# Substitutions in a nanobody against RraB

The nanobody covers an acidic surface of RraB, a ribonuclease E inhibitor from Alphaproteobacteria. Beta strands carrying aromatic and charged side chains form the middle of this site, with helices and carboxylate-rich loops around them. All structures and binding outcomes here are computational predictions, and none has been measured.

Target sequence: MSDETWDWAEQRRDTEFTYAELKKEAGIAPGTVITLDLQFLPAETDSDEEAFMKALSSFGYDVNRYEEDDTVEATVEGVPFTIEDIWVHEERTTKIALARGFAPDGWGFWDPNDDSDEDDADDE

Starting nanobody: QVQLVESGGGLVQAEGSLRLSCLVSGDIFFGRSMGWYRQAPGKQREFVARIGSYGYTKYADSVRGRFTISKDNSKKTLYLQMGSLQPEDTAVYYCRLYPRYDYWGQGTQVTVSS

The two are predicted to dock like this:
């Protein structure tokens, strides 16, 4: 799928709705710095996972692939929690994805106020 | 620290219905994509349904029209409403959370008798 046929207006509306819901759920102020996680799934039979992951990495994203469903995740730190700052990353990564047969599957973030830290290692 | 606990499985007759639940506890990750997978004896684990942070849903062809995935963020719970169940739907059903690290529940057994 190309970015010229993608319904950008629909994706933007979904991001705006999600932002409002997550602001309420997380109880954080706009502009709070978050680590943003964006997820993608193959959408074409000729999707090119290796090229997609390489392109994301070249833009500075930390890239992971999940076993068992071909999910690719792009992670970026230091994002102010605002619609515009999230959208910058969402638009960029979606263009990269569409060119390589992947489609966006949402985004999220780790609670920036949780310093309970999962540093507690289980016993060994 | 995130735990996923599935419930709602059991024995049901063909054409019956079940609703599976997955409670997320210790969850400090917001905007998550979540999904249901299943594994029948002697088969690989397979995708059933997924719901993204936007609320978009995706279903395996074998369950489309019969199963409905949903979530209730205030209860931190993922659901799978399963209708028109067939013996081929017999499997252990797992919920999955897609943050930076991959999380799975322990599974709940669904058995569909003819």
């Amino acid at each position: 799928m190309s970015d010229e046929t993608w319904d950008w207006a629909e994706q933007r509306r979904d991001t705006e709705f999600t932002y409002a819901e997550l602001k309420k759920e997380a109880g954080i102020a706009p502009g709070t710095v978050i680590t943003l996680d964006l997820q993608f799934l193959p959408a074409e039979t000729d999707s090119d996972e290796e090229a997609f992951m390489k392109a994301l990495s070249s833009f500075g994203y930390d890239v992971n692939r999940y076993e068992e469903d071909d999910t690719v995740e792009a992670t970026v730190e230091g994002v102010p929690f605002t619609i515009e700052d999230i959208w910058v990353h969402e638009e960029r990564t979606t263009k990269i994805a569409l060119a390589r047969g992947f489609a966006p599957d949402g985004w999220g973030f780790w609670d920036p106020n949780d310093d309970s830290d999962e540093d507690d290692a289980d016993d060994e | 620290q995130v735990q996923l606990v599935e419930s709602g499985g059991g024995l049901v007759q063909a054409e019956g219905s079940l609703r599976l639940s997955c409670l997320v506890s210790g969850d400090i990750f917001f905007g998550r994509s979540m999904g249901w997978y299943r594994q029948a004896p002697g088969k690989q684990r397979e995708f059933v349904a997924r719901i993204g942070s936007y609320g978009y849903t995706k279903y395996a062809d074998s369950v489309r029209g019969r199963f409905t995935i949903s979530k209730d963020n205030s209860k931190k719970t993922l659901y799978l409403q399963m209708g028109s169940l067939q013996p081929e739907d017999t499997a252990v059903y797992y919920c999955r959370l897609y943050p930076r690290y991959d999380y799975w529940g322990q599974g709940t057994q669904v058995t569909v008798s003819s």

Numbering is sequential along each chain, with no antibody scheme applied. Each design is built on and compared with the best one so far, called the template.

## 1. Pro99Phe

Pro99, in the binder's CDR3, hydrogen bonds through its backbone to target Tyr66. With phenylalanine here, the design is expected to be a stronger binder and becomes the template.

Phe99 keeps that bond and rests against target Trp110, so added aromatic contact is the likely benefit. CDR1 also rearranges, trading several contacts for new bonds to the target backbone at Gly108 and Phe109.

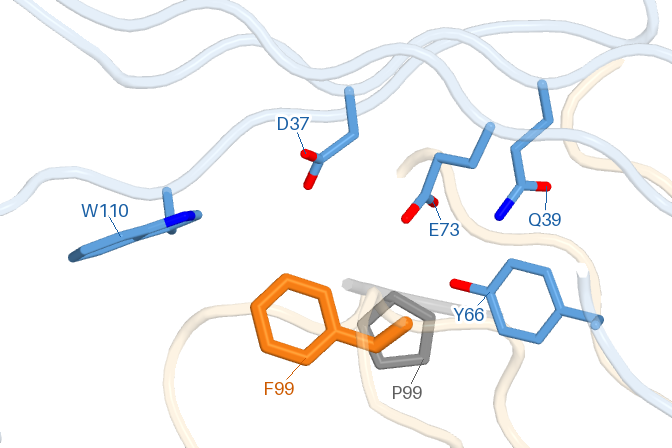
Pro99Phe near target Tyr66 and Trp110, with the old side chain gray, the new one orange and target residues blue. The close-ups each come from a single predicted structure, whose polar contacts are dashed; the text follows the consensus of the predictions, so the two can differ.

## 2. Gly31Ser/Asp102Gly

Gly31 in CDR1 pairs its backbone with that of target Gly108, while Asp102 in CDR3 lies against target Tyr66. The predicted effect is strongly negative.

The nanobody cannot be placed reliably, leaving no contacts to interpret. Removing a glycine from one loop and adding one to another could reshape both, but the effects cannot be separated.

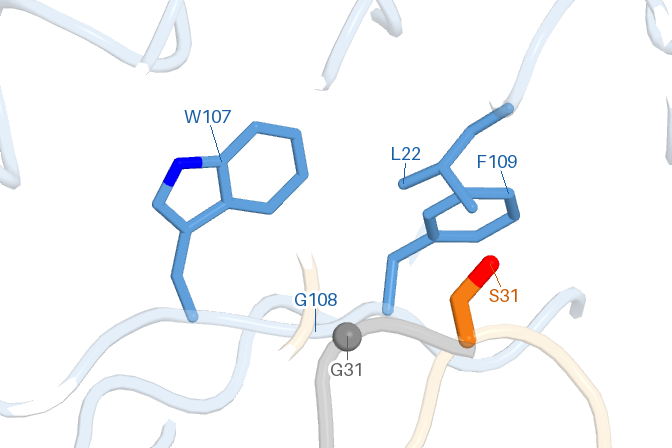
Gly31Ser with target Leu22, Trp107, Gly108 and Phe109.

## 3. Tyr98Phe

Tyr98 in CDR3 sits among target Tyr66, Asp69 and Thr71 and hydrogen bonds to Asp69. Without its hydroxyl, the nanobody is expected to be a weaker binder.

The ring still meets target Tyr66 and Asp69, but the Asp69 bond, the Thr71 contact and a backbone bond to Tyr66 disappear. The hydroxyl probably secures the ring beside this acidic loop.

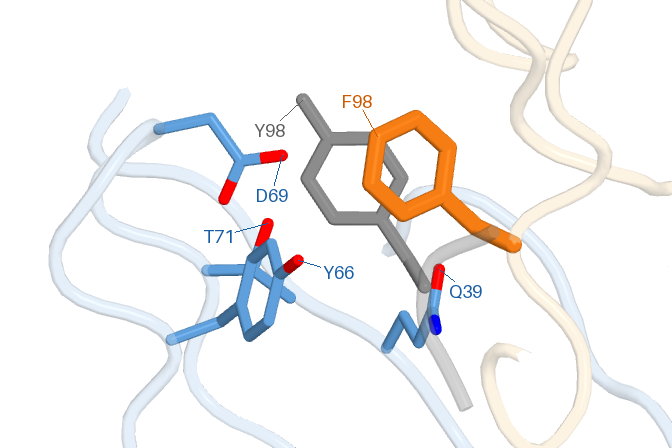
Tyr98Phe among target Gln39, Tyr66, Asp69 and Thr71.

## 4. Tyr54Thr/Tyr56Trp

In CDR2, Tyr54 lies against target Asp14, Asp105 and Gly106 and hydrogen bonds to Thr15 and Glu90. Binder Tyr56 only grazes target Glu10, Asp14 and Asp105. Changing both has a large negative predicted effect.

No dependable binding arrangement emerges. Threonine is probably too short to replace the tyrosine's contacts, although the bulkier tryptophan may contribute too.

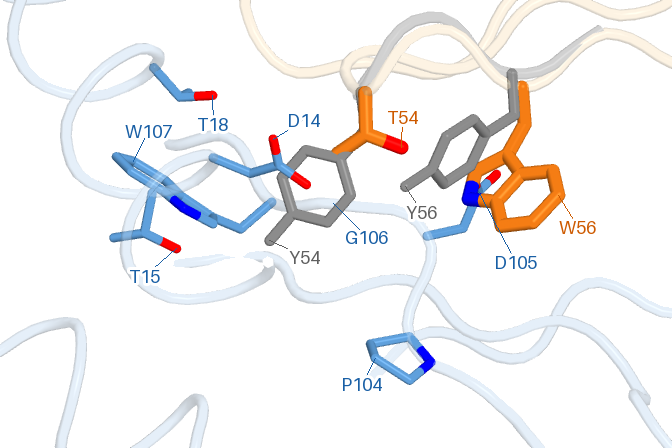
Tyr54Thr/Tyr56Trp laid onto the template's pose, near target Asp14, Thr15, Asp105 and Trp107.

## 5. Gly31Arg/Gly52Arg

Binder Gly31 makes its backbone bond to target Gly108, and Gly52 in CDR2 just brushes target Asp105. The double arginine design is expected to be a much weaker binder.

Its position on RraB is uncertain. Positive charge might seem to suit an acidic target, but one or both sites may lack room for such a long side chain.

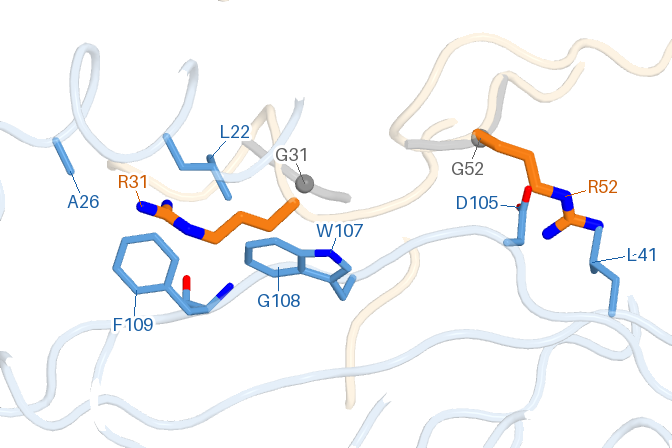
Gly31Arg/Gly52Arg laid onto the template's pose, with target Leu22, Leu41, Asp105 and Gly108.

## 6. Gly31Tyr

Here binder Gly31, the backbone partner of target Gly108, changes alone. The predicted effect is negative.

Tyr31 reaches target Phe17, Thr18, Glu21 and Leu22, but the backbone bond goes. So do the bond from binder Ser53 to target Trp107 and the salt bridge from binder Arg45 to target Glu68. Accommodating the ring seems to cost more than its new contacts return.

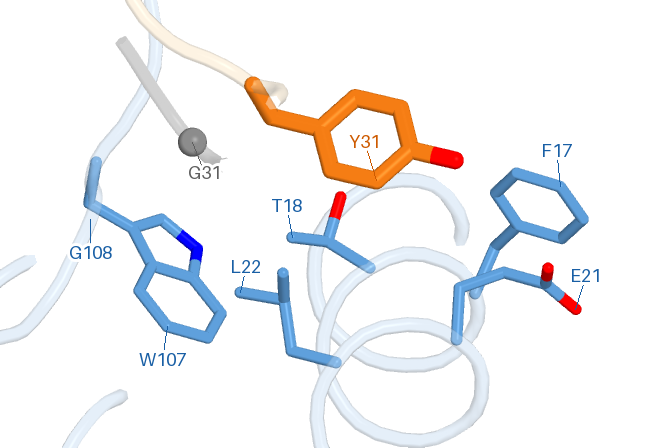
Gly31Tyr beside target Phe17, Thr18, Glu21 and Leu22.

## 7. Arg96Lys/Arg100Phe

In CDR3, Arg96 hydrogen bonds to the backbone of target Glu67, and Arg100 uses its own backbone to bond with target Asn64 and Tyr66. Replacing both is expected to give a weaker binder.

The nanobody docks differently, and neither new residue holds a steady contact. Lysine may miss the reach of arginine despite matching its charge, though either substitution could be responsible.

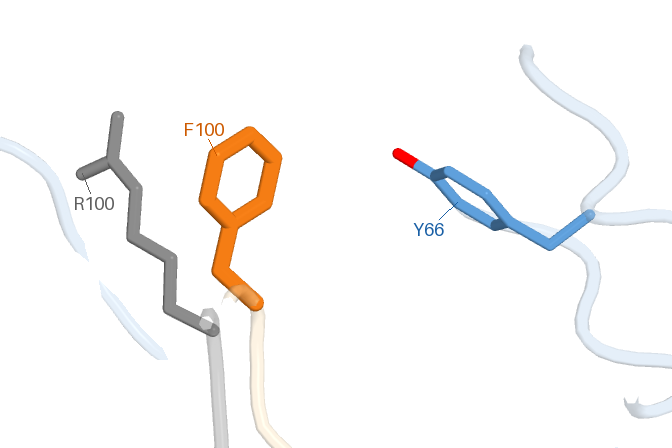
Arg100Phe near target Tyr66, with the old binder laid onto the new pose.

## 8. Asp27His/Arg100Trp

Asp27 in CDR1 touches the like-charged target Asp114, while binder Arg100 has its backbone bonds to target Asn64 and Tyr66. For this pair, the predicted effect is negative.

His27 finds no lasting partner, and the nanobody shifts so that Trp100 meets target Leu22. Binder Phe99 leaves target Trp110. Any relief from charge repulsion is apparently outweighed by the displacement of CDR3.

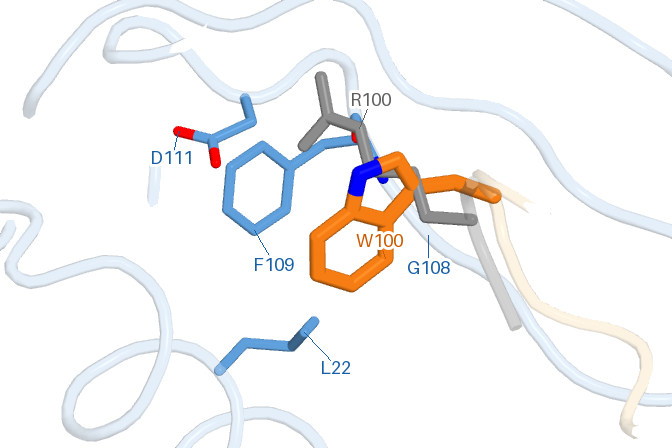
Arg100Trp near target Leu22, Phe109 and Asp111, with the old binder laid onto the new pose.

## 9. Phe30Tyr/Ser53Gly

Phe30 in CDR1 leans on target Glu25, and Ser53 in CDR2 hydrogen bonds to the target backbone at Asp105 and Trp107. This design is expected to be a stronger binder, so both substitutions join Pro99Phe in the template.

Tyr30 spreads over target Leu22, Glu25 and Ala26, and Gly53 pairs backbone to backbone with target Asp105. Binder Gly31 loses its bond to target Gly108. Broader helix contact, a closer fit of CDR2 or both could explain the gain.

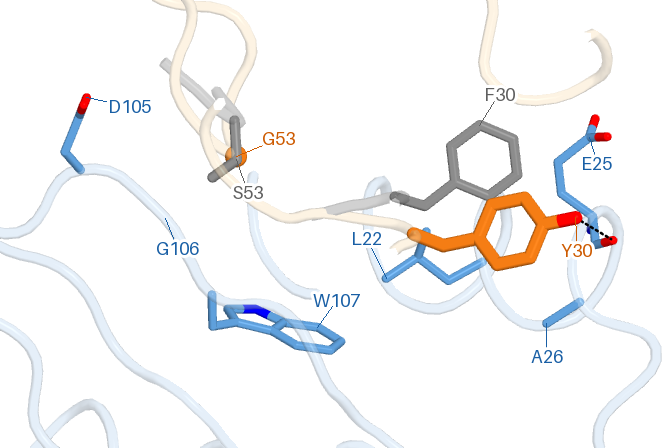
Phe30Tyr/Ser53Gly with target Leu22, Glu25, Ala26, Asp105 and Trp107.

## 10. Tyr98Asp/Asp102Asn

Binder Tyr98 and Asp102 both contact target Tyr66, and Tyr98 also hydrogen bonds to target Asp69. Together the substitutions have a strongly negative predicted effect.

The pose moves, with Asp98 close to target Glu73 and Asn102 lacking a steady partner. Exchanging a well-seated ring for a repelling charge is a plausible cause, although it is not tested alone.

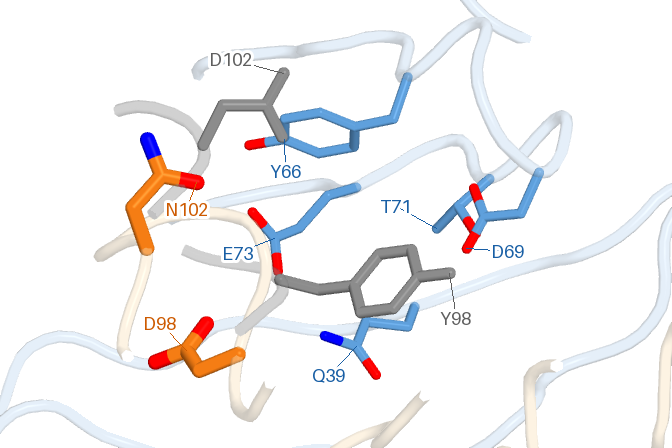
Tyr98Asp/Asp102Asn near target Tyr66, Asp69 and Glu73.

## 11. Lys58Arg

Lys58 in CDR2 has no consistent contact with RraB. With arginine in its place, the nanobody is expected to be a much stronger binder, and this becomes the template.

Arg58 lies against target Leu41, perhaps helped by its longer reach and flat guanidinium group. Elsewhere, binder Tyr56, Arg100 and Trp104 gain contacts with target Asp14, Tyr66 and Glu68, respectively, while some others lapse. The local change hardly explains so large a gain, which may reflect better seating overall.

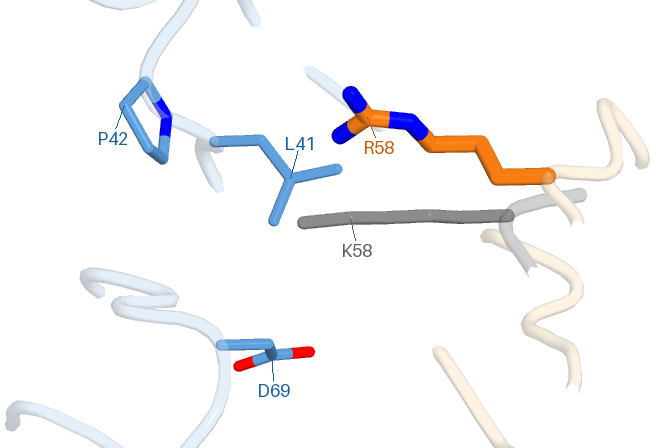
Lys58Arg beside target Leu41, Pro42 and Asp69.

## 12. Tyr54Ser

Binder Tyr54 now hydrogen bonds to target Gln11 and Glu90 and nestles between target Asp14 and the strand from Pro104 to Trp107. The serine design is expected to be a far weaker binder.

Ser54 only skims the surface, and binder Tyr30, Ser33 and Gly53 lose backbone bonds to the target. This suggests that the tyrosine anchors both CDR2 and neighboring CDR1.

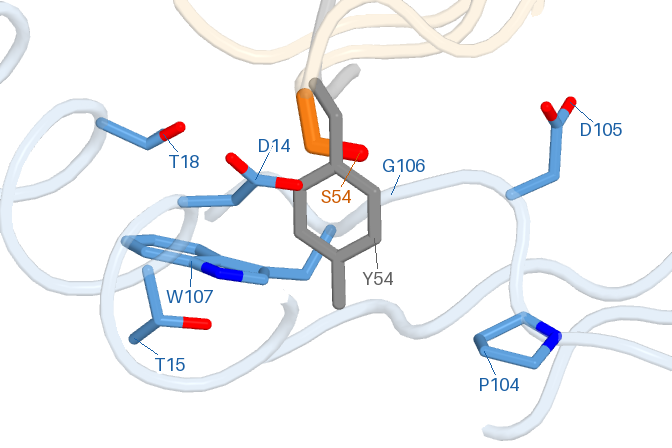
Tyr54Ser with target Asp14, Thr18 and Pro104 through Trp107.

## 13. Gly53Lys

The backbone of binder Gly53 bonds to that of target Asp105. The predicted effect of lysine here is strongly negative.

There is no trustworthy pose to inspect. Since serine and glycine both fit, the likely problem is too little space for a long side chain, whatever its charge.

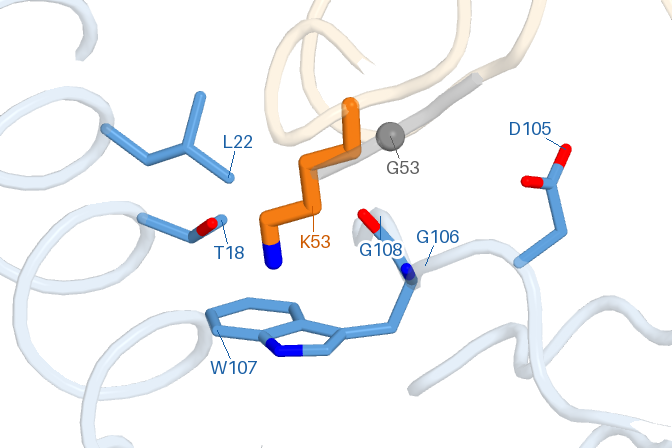
Gly53Lys laid onto the template's pose, near target Thr18, Leu22, Asp105 and Trp107.

## 14. Asp102Leu

Binder Asp102 rests against target Tyr66. Making it leucine is expected to produce a much weaker binder.

Leu102 still touches that tyrosine, so the local contacts do not explain the result. Farther away, binder Arg45 loses its salt bridge to target Glu68, and binder Tyr56 loses contacts with target Glu10 and Asp14. Aspartate may matter indirectly, by shaping CDR3.

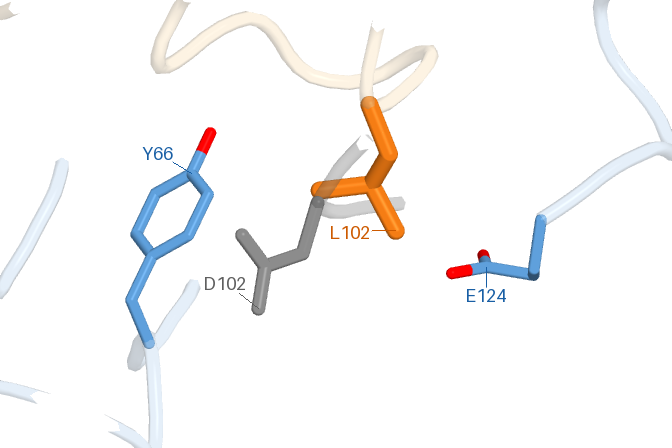
Asp102Leu with target Tyr66 and Glu124.

## 15. Arg96Tyr

Binder Arg96 bonds to the backbone of target Glu67 and forms a salt bridge with Asp69. Tyrosine has a negative predicted effect.

The ring settles against target Glu68 but makes neither polar interaction, and binder Asp102 leaves target Tyr66. This acidic loop probably prefers arginine's combination of charge and hydrogen bond donors.

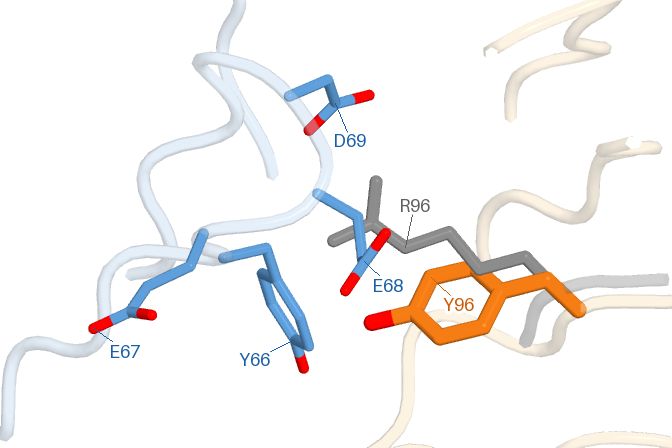
Arg96Tyr beside target Tyr66, Glu67, Glu68 and Asp69.

## 16. Tyr30Met

In the current template, Tyr30 contacts target Glu25, Ala26 and Phe109 and pairs with the Phe109 backbone. With methionine, the design is expected to be a much weaker binder.

Met30 makes only glancing contact with target Leu22, and binder Tyr54 and Tyr56 lose hydrogen bonds to the target helix. A flexible chain seems unable to brace CDR1 as a flat ring does.

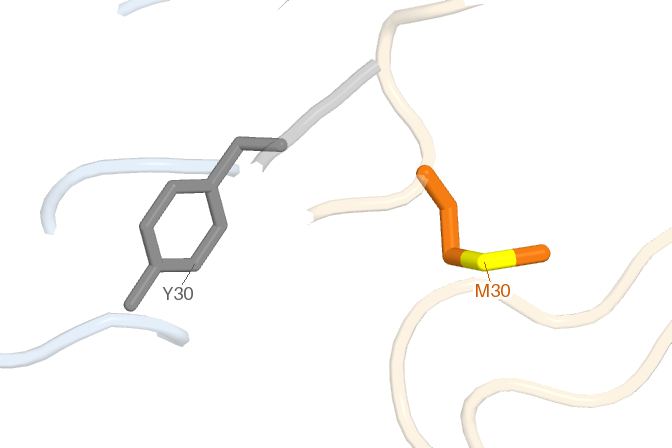
Tyr30Met with the old binder laid onto the new pose and no target residue close enough to draw.

## 17. Tyr30His

The same binder tyrosine, set against target Glu25, Ala26 and Phe109, becomes histidine. The predicted effect is negative, though less so than for methionine.

His30 keeps the contacts with target Ala26 and Phe109, including the backbone bond, but loses Glu25. Binder Arg50 also loses its salt bridge to target Asp69. The smaller ring appears to do only part of the job.

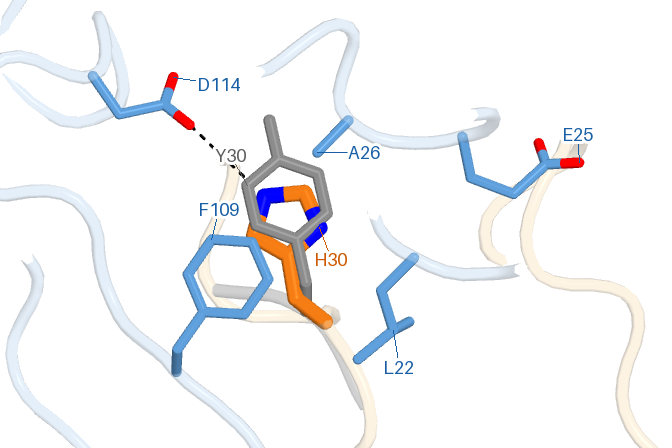
Tyr30His near target Leu22, Glu25, Ala26 and Phe109.

## 18. Tyr54Arg

Arginine replaces binder Tyr54, which bonds to target Gln11 and Glu90 and lies beside Asp14 and Asp105. The result is expected to be a far weaker binder.

Arg54 forms a salt bridge with target Asp14, but the nanobody shifts and its Tyr30 leaves target Ala26 and Phe109. Taken with the serine result, this suggests that the site depends on tyrosine's shape and hydrogen bonding, which charge cannot replace.

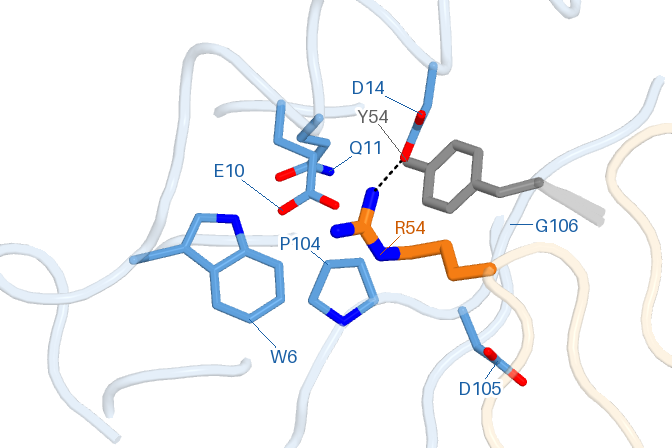
Tyr54Arg among target Gln11, Asp14, Pro104 and Asp105.

## 19. Arg32Lys/Asp102Trp

Arg32 in CDR1 forms a salt bridge with target Asp37, touches Gly108 and pairs with the Trp107 backbone. Binder Asp102 contacts target Tyr66. The predicted effect of changing both is large and negative.

Lys32 retains the salt bridge but loses target Trp107 and Gly108, while Trp102 only lightly contacts the region around target Tyr66. Either change could matter, though Asp102Leu already suggests that position 102 is sensitive.

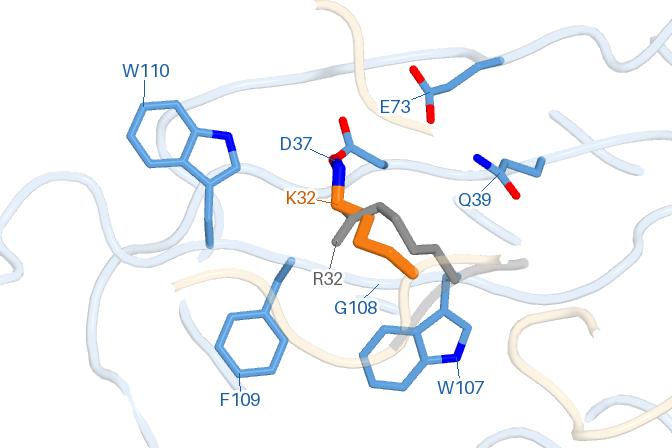
Arg32Lys with target Asp37, Gln39, Trp107 and Gly108.

## What RraB wants from a binder

The best design overall is design 11, carrying Phe30Tyr/Ser53Gly/Lys58Arg/Pro99Phe. It is expected to be a much stronger binder than the starting nanobody, and its interface is predicted with confidence.

Final nanobody: QVQLVESGGGLVQAEGSLRLSCLVSGDIFYGRSMGWYRQAPGKQREFVARIGGYGYTRYADSVRGRFTISKDNSKKTLYLQMGSLQPEDTAVYYCRLYFRYDYWGQGTQVTVSS

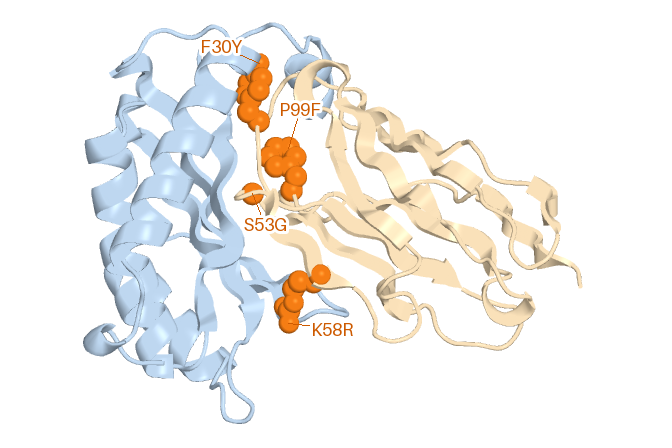
The final complex, with RraB pale blue, the nanobody pale orange and the side chains that differ from the start as orange spheres.

The predictions favor aromatic anchors in all three binder loops. Tyr30 bridges target Glu25, Ala26 and Phe109, and Tyr54 fits between a target helix and strand. In CDR3, Tyr98 offers its hydroxyl to target Asp69, and Phe99 meets target Trp110.

Around these, they favor well-placed binder arginines: Arg58 against target Leu41, Arg96 at target Asp69 and, less certainly, Arg32 at target Asp37. Binder Arg45 and Arg50 also form salt bridges, though neither is varied. Glycine is favored at binder position 31, a small residue at 53 and aspartate at 102, the last for reasons the contacts leave unclear.

The predictions argue against shrinking or removing the anchoring rings, adding bulk where the backbones approach each other and, probably, placing a carboxylate at binder position 98. Even on this acidic surface, they favor positive charge only where the side chain also fits.